Side-chain edits to a minibinder against Bullifex flavodoxin

A phenylalanine, directly after a proline in a helical stretch, lay at the heart of the site on the target, a flavodoxin from Bullifex. The binder was a three-helix protein of 63 residues. All structures and outcomes described here were computed, and none was measured.

Target sequence: MKDLIVFASKHHGNTRKLVQAIKANIESVDIVDASITQYLDLSKYDRICFASGICYGQYYPEIISFIENNSLEGHSVLLMHSAGSPKEAQCERVKKLIALKGGNFVKVFCCKGFDTYGPFKLIGGISKNHPNNDDIAKAIAFFRG

Starting binder: SRRRRRRLRRLLRRMVEKFERDNKEKGNYQFDESEKEYIIEVLVEAILADASVEEKVEEYLAQ

Predicted structure:
Amino acid sequence: MKDLIVFASKHHGNTRKLVQAIKANIESVDIVDASITQYLDLSKYDRICFASGICYGQYYPEIISFIENNSLEGHSVLLMHSAGSPKEAQCERVKKLIALKGGNFVKVFCCKGFDTYGPFKLIGGISKNHPNNDDIAKAIAFFRG
Amino acid sequence: SRRRRRRLRRLLRRMVEKFERDNKEKGNYQFDESEKEYIIEVLVEAILADASVEEKVEEYLAQ
């Protein structure tokens, strides 16, 4: 069986870095950029992972829209996000939407990502050099488990 | 400590509000209270992890 990662990544490419590392280290996974693809036949996938950056405490609209446009019935769903100050609670709105679309939420991973938004720029950004190799290793382990 | 965190929050609120004023002409930095609280909390943790961040905030406020 094959896994799918649907991602949205902006700014410094933090989430893209995680997703590409997973693709490079795990067989039988497809990746899809939600900013390009909003409809996809999900029937050939076992697990679906939604991976996003965080803007104003929420997953990007492209991820929200993808979930709204597709049925998730019959799928186990993983969540993954990167943020300057990551918190698992940042996925709560998406978890509710997954349930509404019939998906079975399994687990969430989050890690730091380099963030230069507004006042953070004054101090050279926050979470510099993140995601780092340790973050990437943890993301791969999260996806495998 | 709660006293140190309270002092940092006051300092950082001044910094965030100065940043809003300094960037008013650019039009993209008008923070509501929930955004200010988010930014302040993030910067509190940054300072607790690296004291040099506080020095940078104080330098900005002195401009």
């Amino acid at each position: 069986m094959k896994d799918l990662i649907v991602f949205a990544s902006k700014h410094h490419g933090n989430t893209r870095k995680l997703v590409q590392a997973i693709k490079a280290n795990i067989e039988s996974v497809d990746i899809v950029d939600a900013s390009i693809t909003q409809y996809l036949d999900l029937s050939k996938y076992d697990r679906i992972c939604f991976a996003s950056g965080i803007c104003y405490g929420q997953y990007y609209p492209e991820i929200i829209s993808f979930i709204e446009n597709n049925s998730l019935e019959g799928h186990s769903v993983l969540l993954m996000h990167s943020a300057g100050s990551p918190k698992e609670a940042q996925c709560e709105r998406v978890k509710k939407l997954i349930a509404l679309k019939g998906g079975n939420f399994v687990k969430v991973f989050c890690c730091k990502g380099f963030d230069t938004y507004g006042p953070f720029k004054l101090i050279g950004g926050i979470s510099k050099n993140h995601p780092n190799n340790d973050d990437i290793a943890k993301a791969i382990a999260f996806f495998r488990g | 400590s709660r006293r140190r965190r309270r002092r940092l929050r006051r300092l950082l609120r001044r910094m965030v509000e100065k940043f809003e004023r300094d960037n008013k002409e650019k039009g993209n930095y008008q923070f509501d209270e929930s955004e200010k609280e988010y930014i302040i909390e993030v910067l509190v943790e940054a300072i607790l992890a690296d004291a040099s961040v506080e020095e940078k905030v104080e330098e900005y406020l002195a401009q």

That phenylalanine, F120, formed a hydrophobic patch with the target's P119, L122 and I123, bordered by loop residues including Y56, S85, Y117, G118 and I126. Each variant carried edits to the binder and was compared with the working design, the best one up to that point.

V42L/L43P was predicted to destabilize the complex. In the starting binder, V42 lay against target S85 and F120, and L43 against F120 and I123. The variant could not be placed reliably on the target. Proline may have distorted helix 2, although the larger leucine could also have contributed.

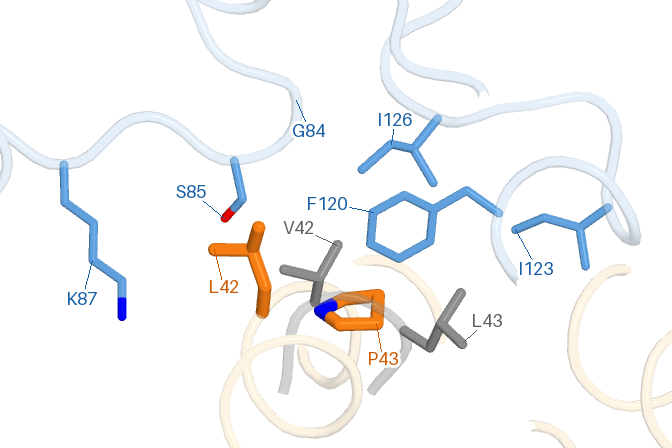
V42L/L43P overlaid on the earlier pose near target S85, F120 and I123, with old side chains gray, new ones orange and target residues blue. Only one of the repeated predictions is pictured each time, with dashes for its possible hydrogen bonds; the description keeps to bonds found in a majority of the models.

F31Y/I39N underperformed in silico. The binder's loop residue F31 had touched target Y117 and P119, while I39 covered P119 and F120. No dependable binding mode emerged, perhaps because both edits brought polar groups to a largely nonpolar surface.

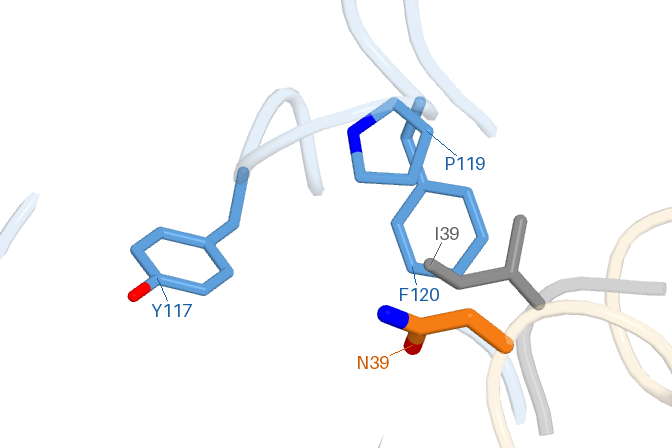
I39N beside target Y117, P119 and F120.

F19I/V42S gave a large predicted loss. The ring of F19, on the binder's first helix, had spanned target G118, P119 and L122. With that ring gone and a small polar serine facing target F120, the variant's position was uncertain. Reduced hydrophobic coverage at either place could account for this.

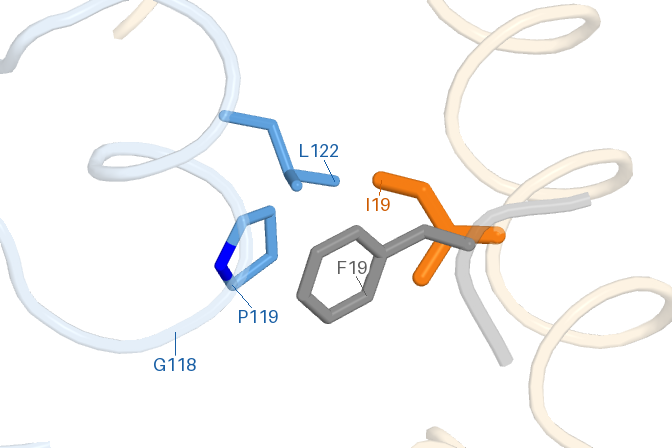
F19I with target G118, P119 and L122.

E35V/V42W was predicted to destabilize the complex severely, and its placement was unresolved. Valine could not make the hydrogen bond that binder E35 had formed with target Y56. Tryptophan was probably too bulky for the space beside target S85 and F120, but the two effects were not separated.

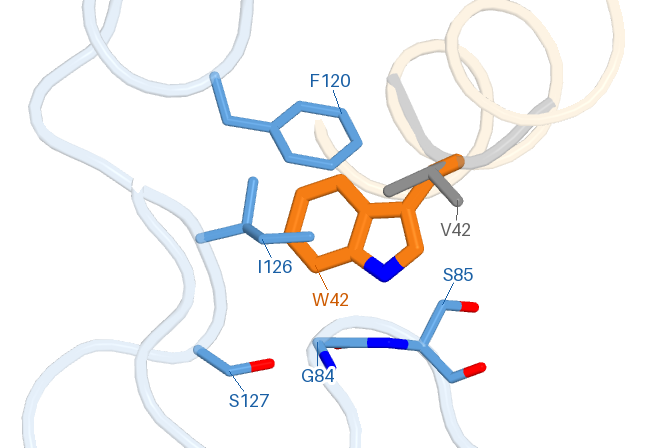
V42W superimposed on the earlier pose near target G84, S85, F120 and I126.

F19Q/Y29F underperformed badly in silico, again without a trustworthy model of the complex. Binder Y29, which had rested on target Y117 and G118, lost only its hydroxyl. Exchanging F19 for a polar amide over target P119 was the more drastic change and plausibly the more costly.

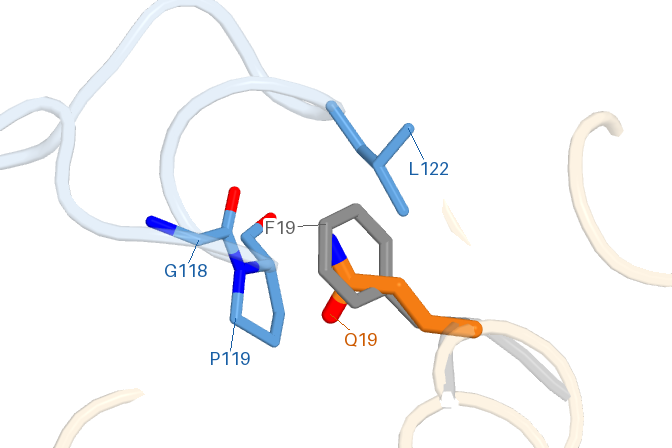
F19Q laid onto the earlier pose beside target G118, P119 and L122.

E35V/I39Y was predicted to stabilize the complex and became the working design. Binder V35 still touched target Y56, without the hydrogen bond, and Y39 took over the contacts with target P119 and F120. Binder F31 exchanged target Y117 for Y56. An aromatic ring may have covered the proline and phenylalanine better than isoleucine did, though neither edit was tested alone. The result also suggested that tryptophan was the main problem in E35V/V42W.

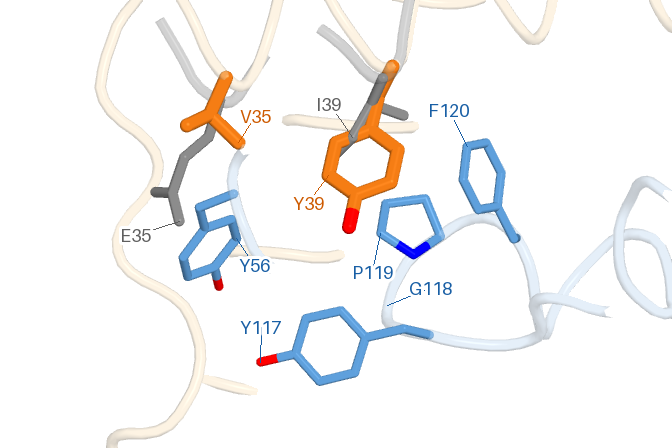
E35V/I39Y among target Y56, Y117, P119 and F120.

S34A/V53L made no appreciable difference in silico and was not kept. Binder position 34 had no persistent target contact either way, and L53 met target I123 as valine had. Binder V16 gained a contact with target P119, while binder K56 lost a hydrogen bond it had been making to the I123 backbone.

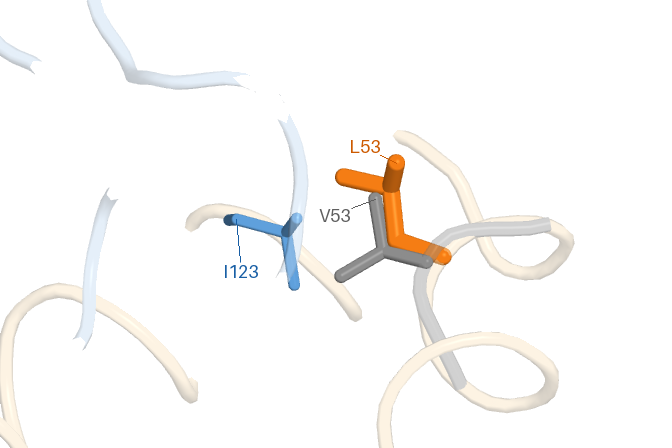
V53L next to target I123.

L43N/Y60L produced a large predicted loss, with no clear binding arrangement. Binder L43 had bridged target F120 and I123, and Y60 on helix 3 had leaned on target L122. A short polar asparagine was probably a poor partner for that hydrophobic patch, and removing the tyrosine ring may have added to the cost.

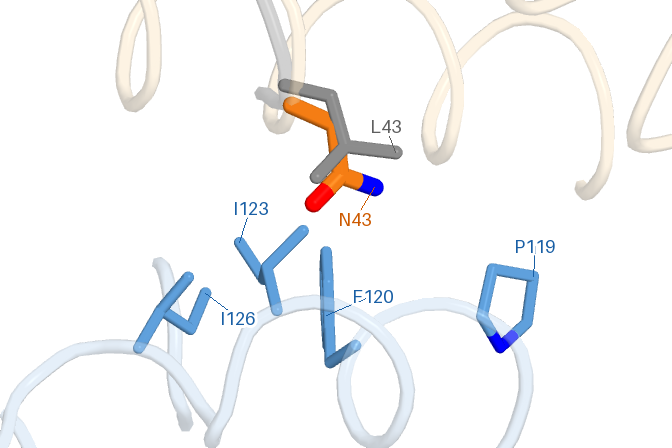
L43N overlaid on the earlier pose near target P119, F120, I123 and I126.

F19L/V42F fell far short of the working design in silico and could not be positioned with confidence. Both edits were nonpolar, which pointed to shape as the difficulty. Leucine lacked the flat face that binder F19 presented to target G118 and P119, and phenylalanine may have crowded target S85 and F120.

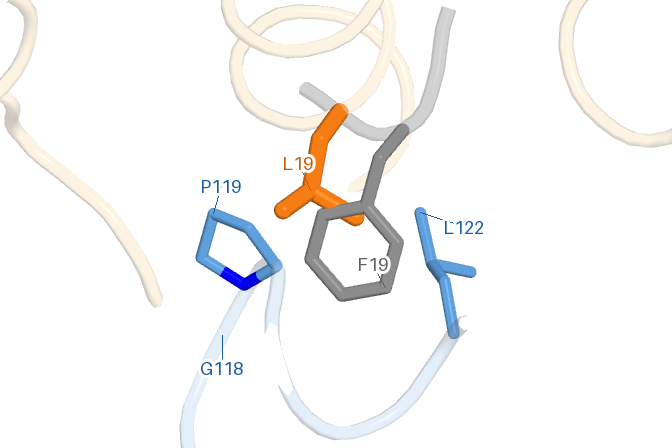
F19L beside target G118, P119 and L122.

G27L/A46Q brought a predicted gain and was carried forward into the working design. Neither binder position had made lasting contact before. L27 now reached target Y56, and Q46 lay against target I123 and I126. Elsewhere in the binder, Q30 also met Y56, Y38 and Y39 formed hydrogen bonds to the target backbone at S85 and Y117 respectively, and Y29 left target G118. The longer side chains seemed to extend the interface at both edges, though their separate contributions were unknown.

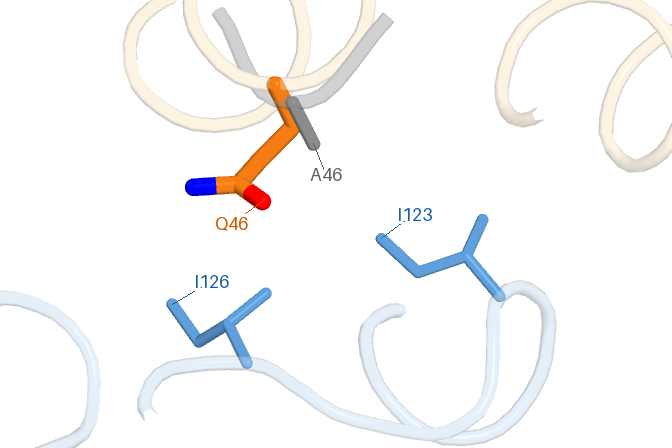
A46Q with target I123 and I126.

K26I/V42A was predicted to destabilize the complex. Binder position 26 stayed clear of the target, while A42 kept the contact with target F120 but no longer reached S85. Binder M15 and Q30 lost contact with target P119 and Y56, respectively. Alanine probably underfilled the space that valine had occupied.

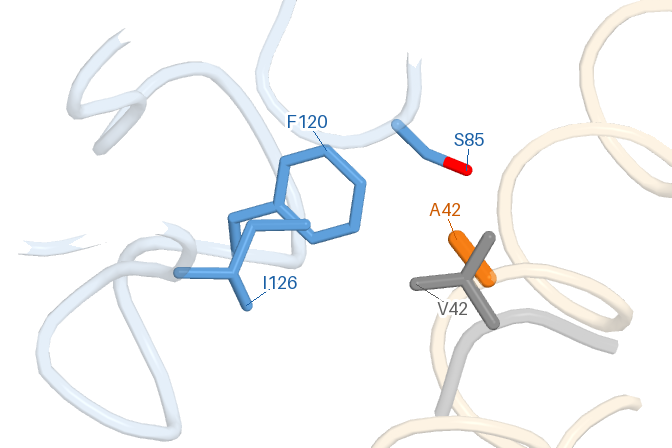
V42A near target S85, F120 and I126.

L27F/Y38V underperformed the working design in silico. Binder Y38 had lain along target S85, K87 and F120 while hydrogen bonding to the S85 backbone, and valine retained none of this. Binder F27 met target Y117 and G118 instead of Y56, from which binder F31 and Y39 also parted. Binder K56 came close to the similarly charged target K128. Losing the tyrosine's reach and weakening the cluster around Y56 were both likely costs.

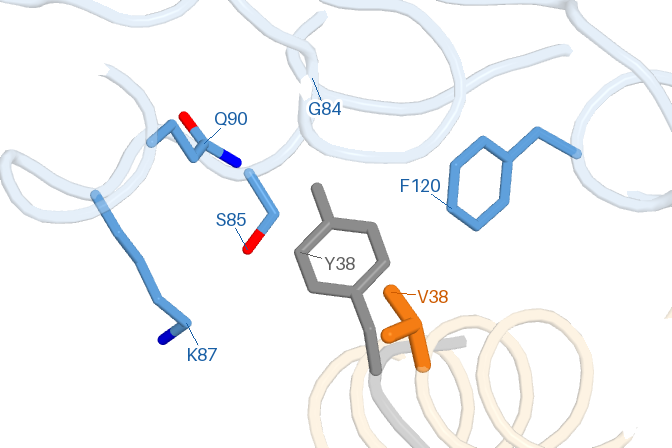
Y38V beside target S85, K87 and F120.

F19L/F31A led to a steep predicted loss. Binder L19 still touched target G118 and P119, but A31 only grazed target Y56, where F31 had engaged both Y56 and P119. Binder L27 and Q30 also left Y56, and binder Y39 lost its hydrogen bond to target Y117. The two phenylalanine rings may have supported their neighbours as well as covering the proline.

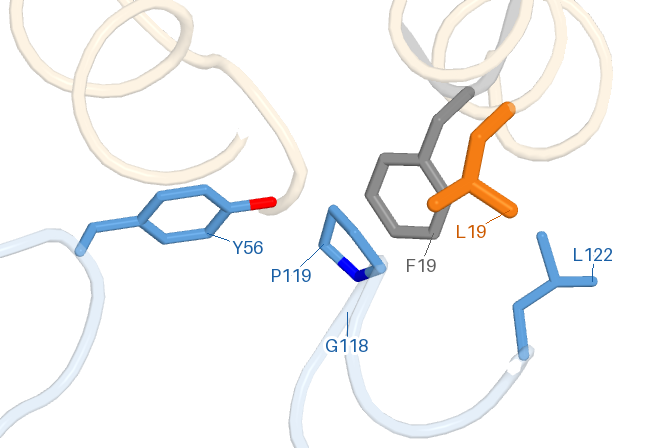
F19L with target Y56, G118, P119 and L122.

M15F/K26I was a predicted loss. Binder M15 had touched target P119 and L122, whereas F15 reached only L122, and the hydrogen bond from binder Y38 to target S85 disappeared. A rigid ring may have fitted less well than flexible methionine. Binder I26 again made no lasting contact, although an indirect cost could not be excluded.

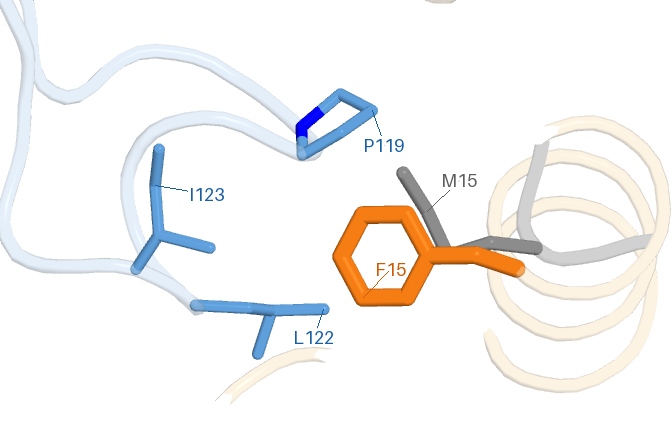
M15F near target P119, L122 and I123.

M15Y/K56F was predicted to destabilize the complex strongly and yielded no reliable placement. Binder K56 had both lain against target I123 and donated a hydrogen bond to its backbone, which a phenylalanine side chain cannot do. A ring at binder position 15 may again have been a poor fit beside target P119 and L122.

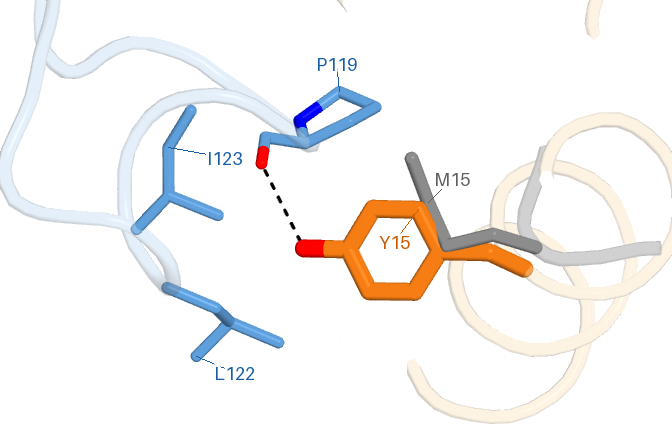
M15Y beside target P119, L122 and I123.

F19L/L27F underperformed by a wide margin in silico. Binder L19 kept its contacts with target G118 and P119, but F27 found no consistent partner. Binder Q30 left target Y56, and binder Y39 lost its bond to the target Y117 backbone. Both had also happened with F19L/F31A, suggesting that leucine could touch the same residues as F19 without holding the surrounding interface in place.

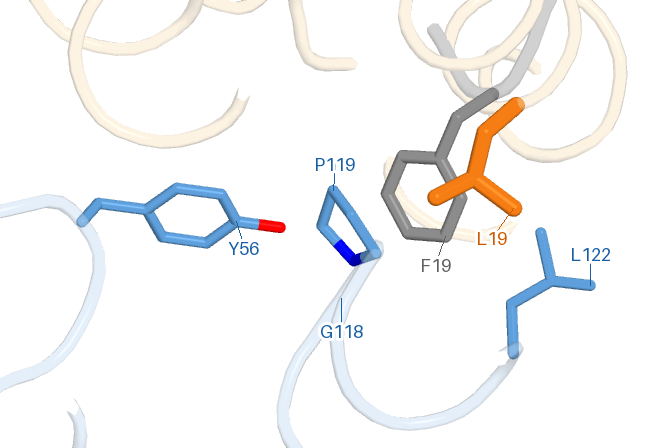
F19L among target Y56, G118, P119 and L122.

Q46M/K56V resulted in a large predicted loss. Binder M46 touched target I123 and I126 as glutamine had, and V56 still met I123 but without the backbone hydrogen bond. Binder L43 lost contact with I123, and binder Q30 with target Y56. The missing lysine bond may have mattered, although these modest contact changes did not fully explain the size of the loss.

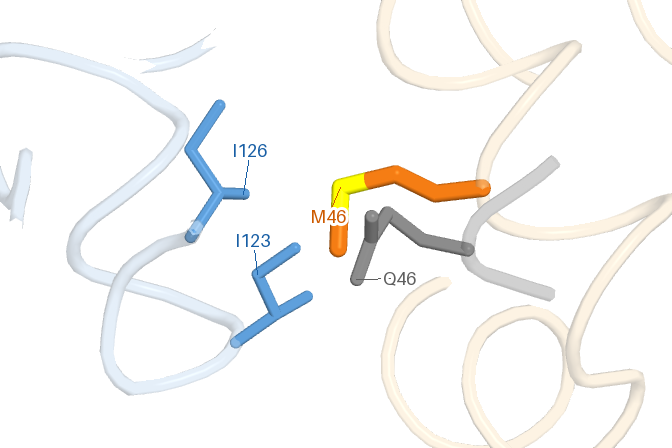
Q46M next to target I123 and I126.

The best design overall carried G27L/E35V/I39Y/A46Q. It far outperformed the starting binder in silico, and its interface was predicted with confidence.

Final binder: SRRRRRRLRRLLRRMVEKFERDNKEKLNYQFDESVKEYYIEVLVEQILADASVEEKVEEYLAQ

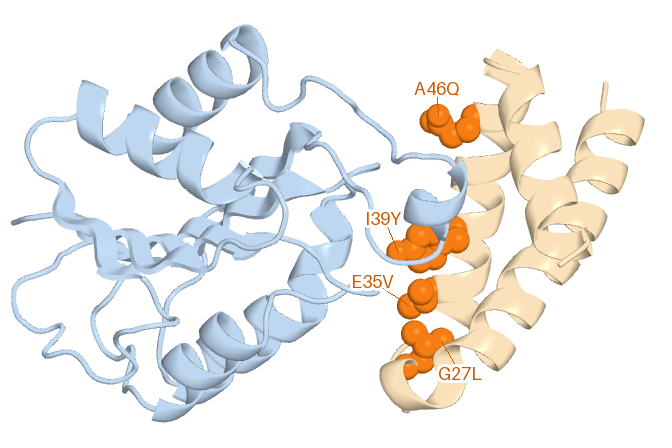
The whole final complex, with the target pale blue, the binder pale orange and side chains that differ from the start as orange spheres.

The predictions favored close hydrophobic coverage of target P119, F120, L122 and I123, with the caveat that edits always came in pairs. On the binder, this meant aromatic rings at F19, F31 and Y39, flexible methionine at 15, compact valine at 42 and leucine at 43. Y60 covered target L122, and either valine or leucine appeared acceptable at 53. At the edges, the favored design gathered L27, Q30, F31, V35 and Y39 around target Y56 and extended Q46 to target I123 and I126. It also used side chains able to hydrogen bond to the target backbone: Y38 to S85, Y39 to Y117 and K56 to I123.

The predictions disfavored variants that replaced F19, all of which lost heavily, and those that enlarged or shrank V42. They also argued against proline or asparagine at binder position 43, asparagine at 39, rings at 15 or 27, and nonpolar replacements for Y38 or K56. Added hydrophobicity was not enough by itself, and the favored side chains appeared to match the shape of the patch while keeping hydrogen bonds at its rim.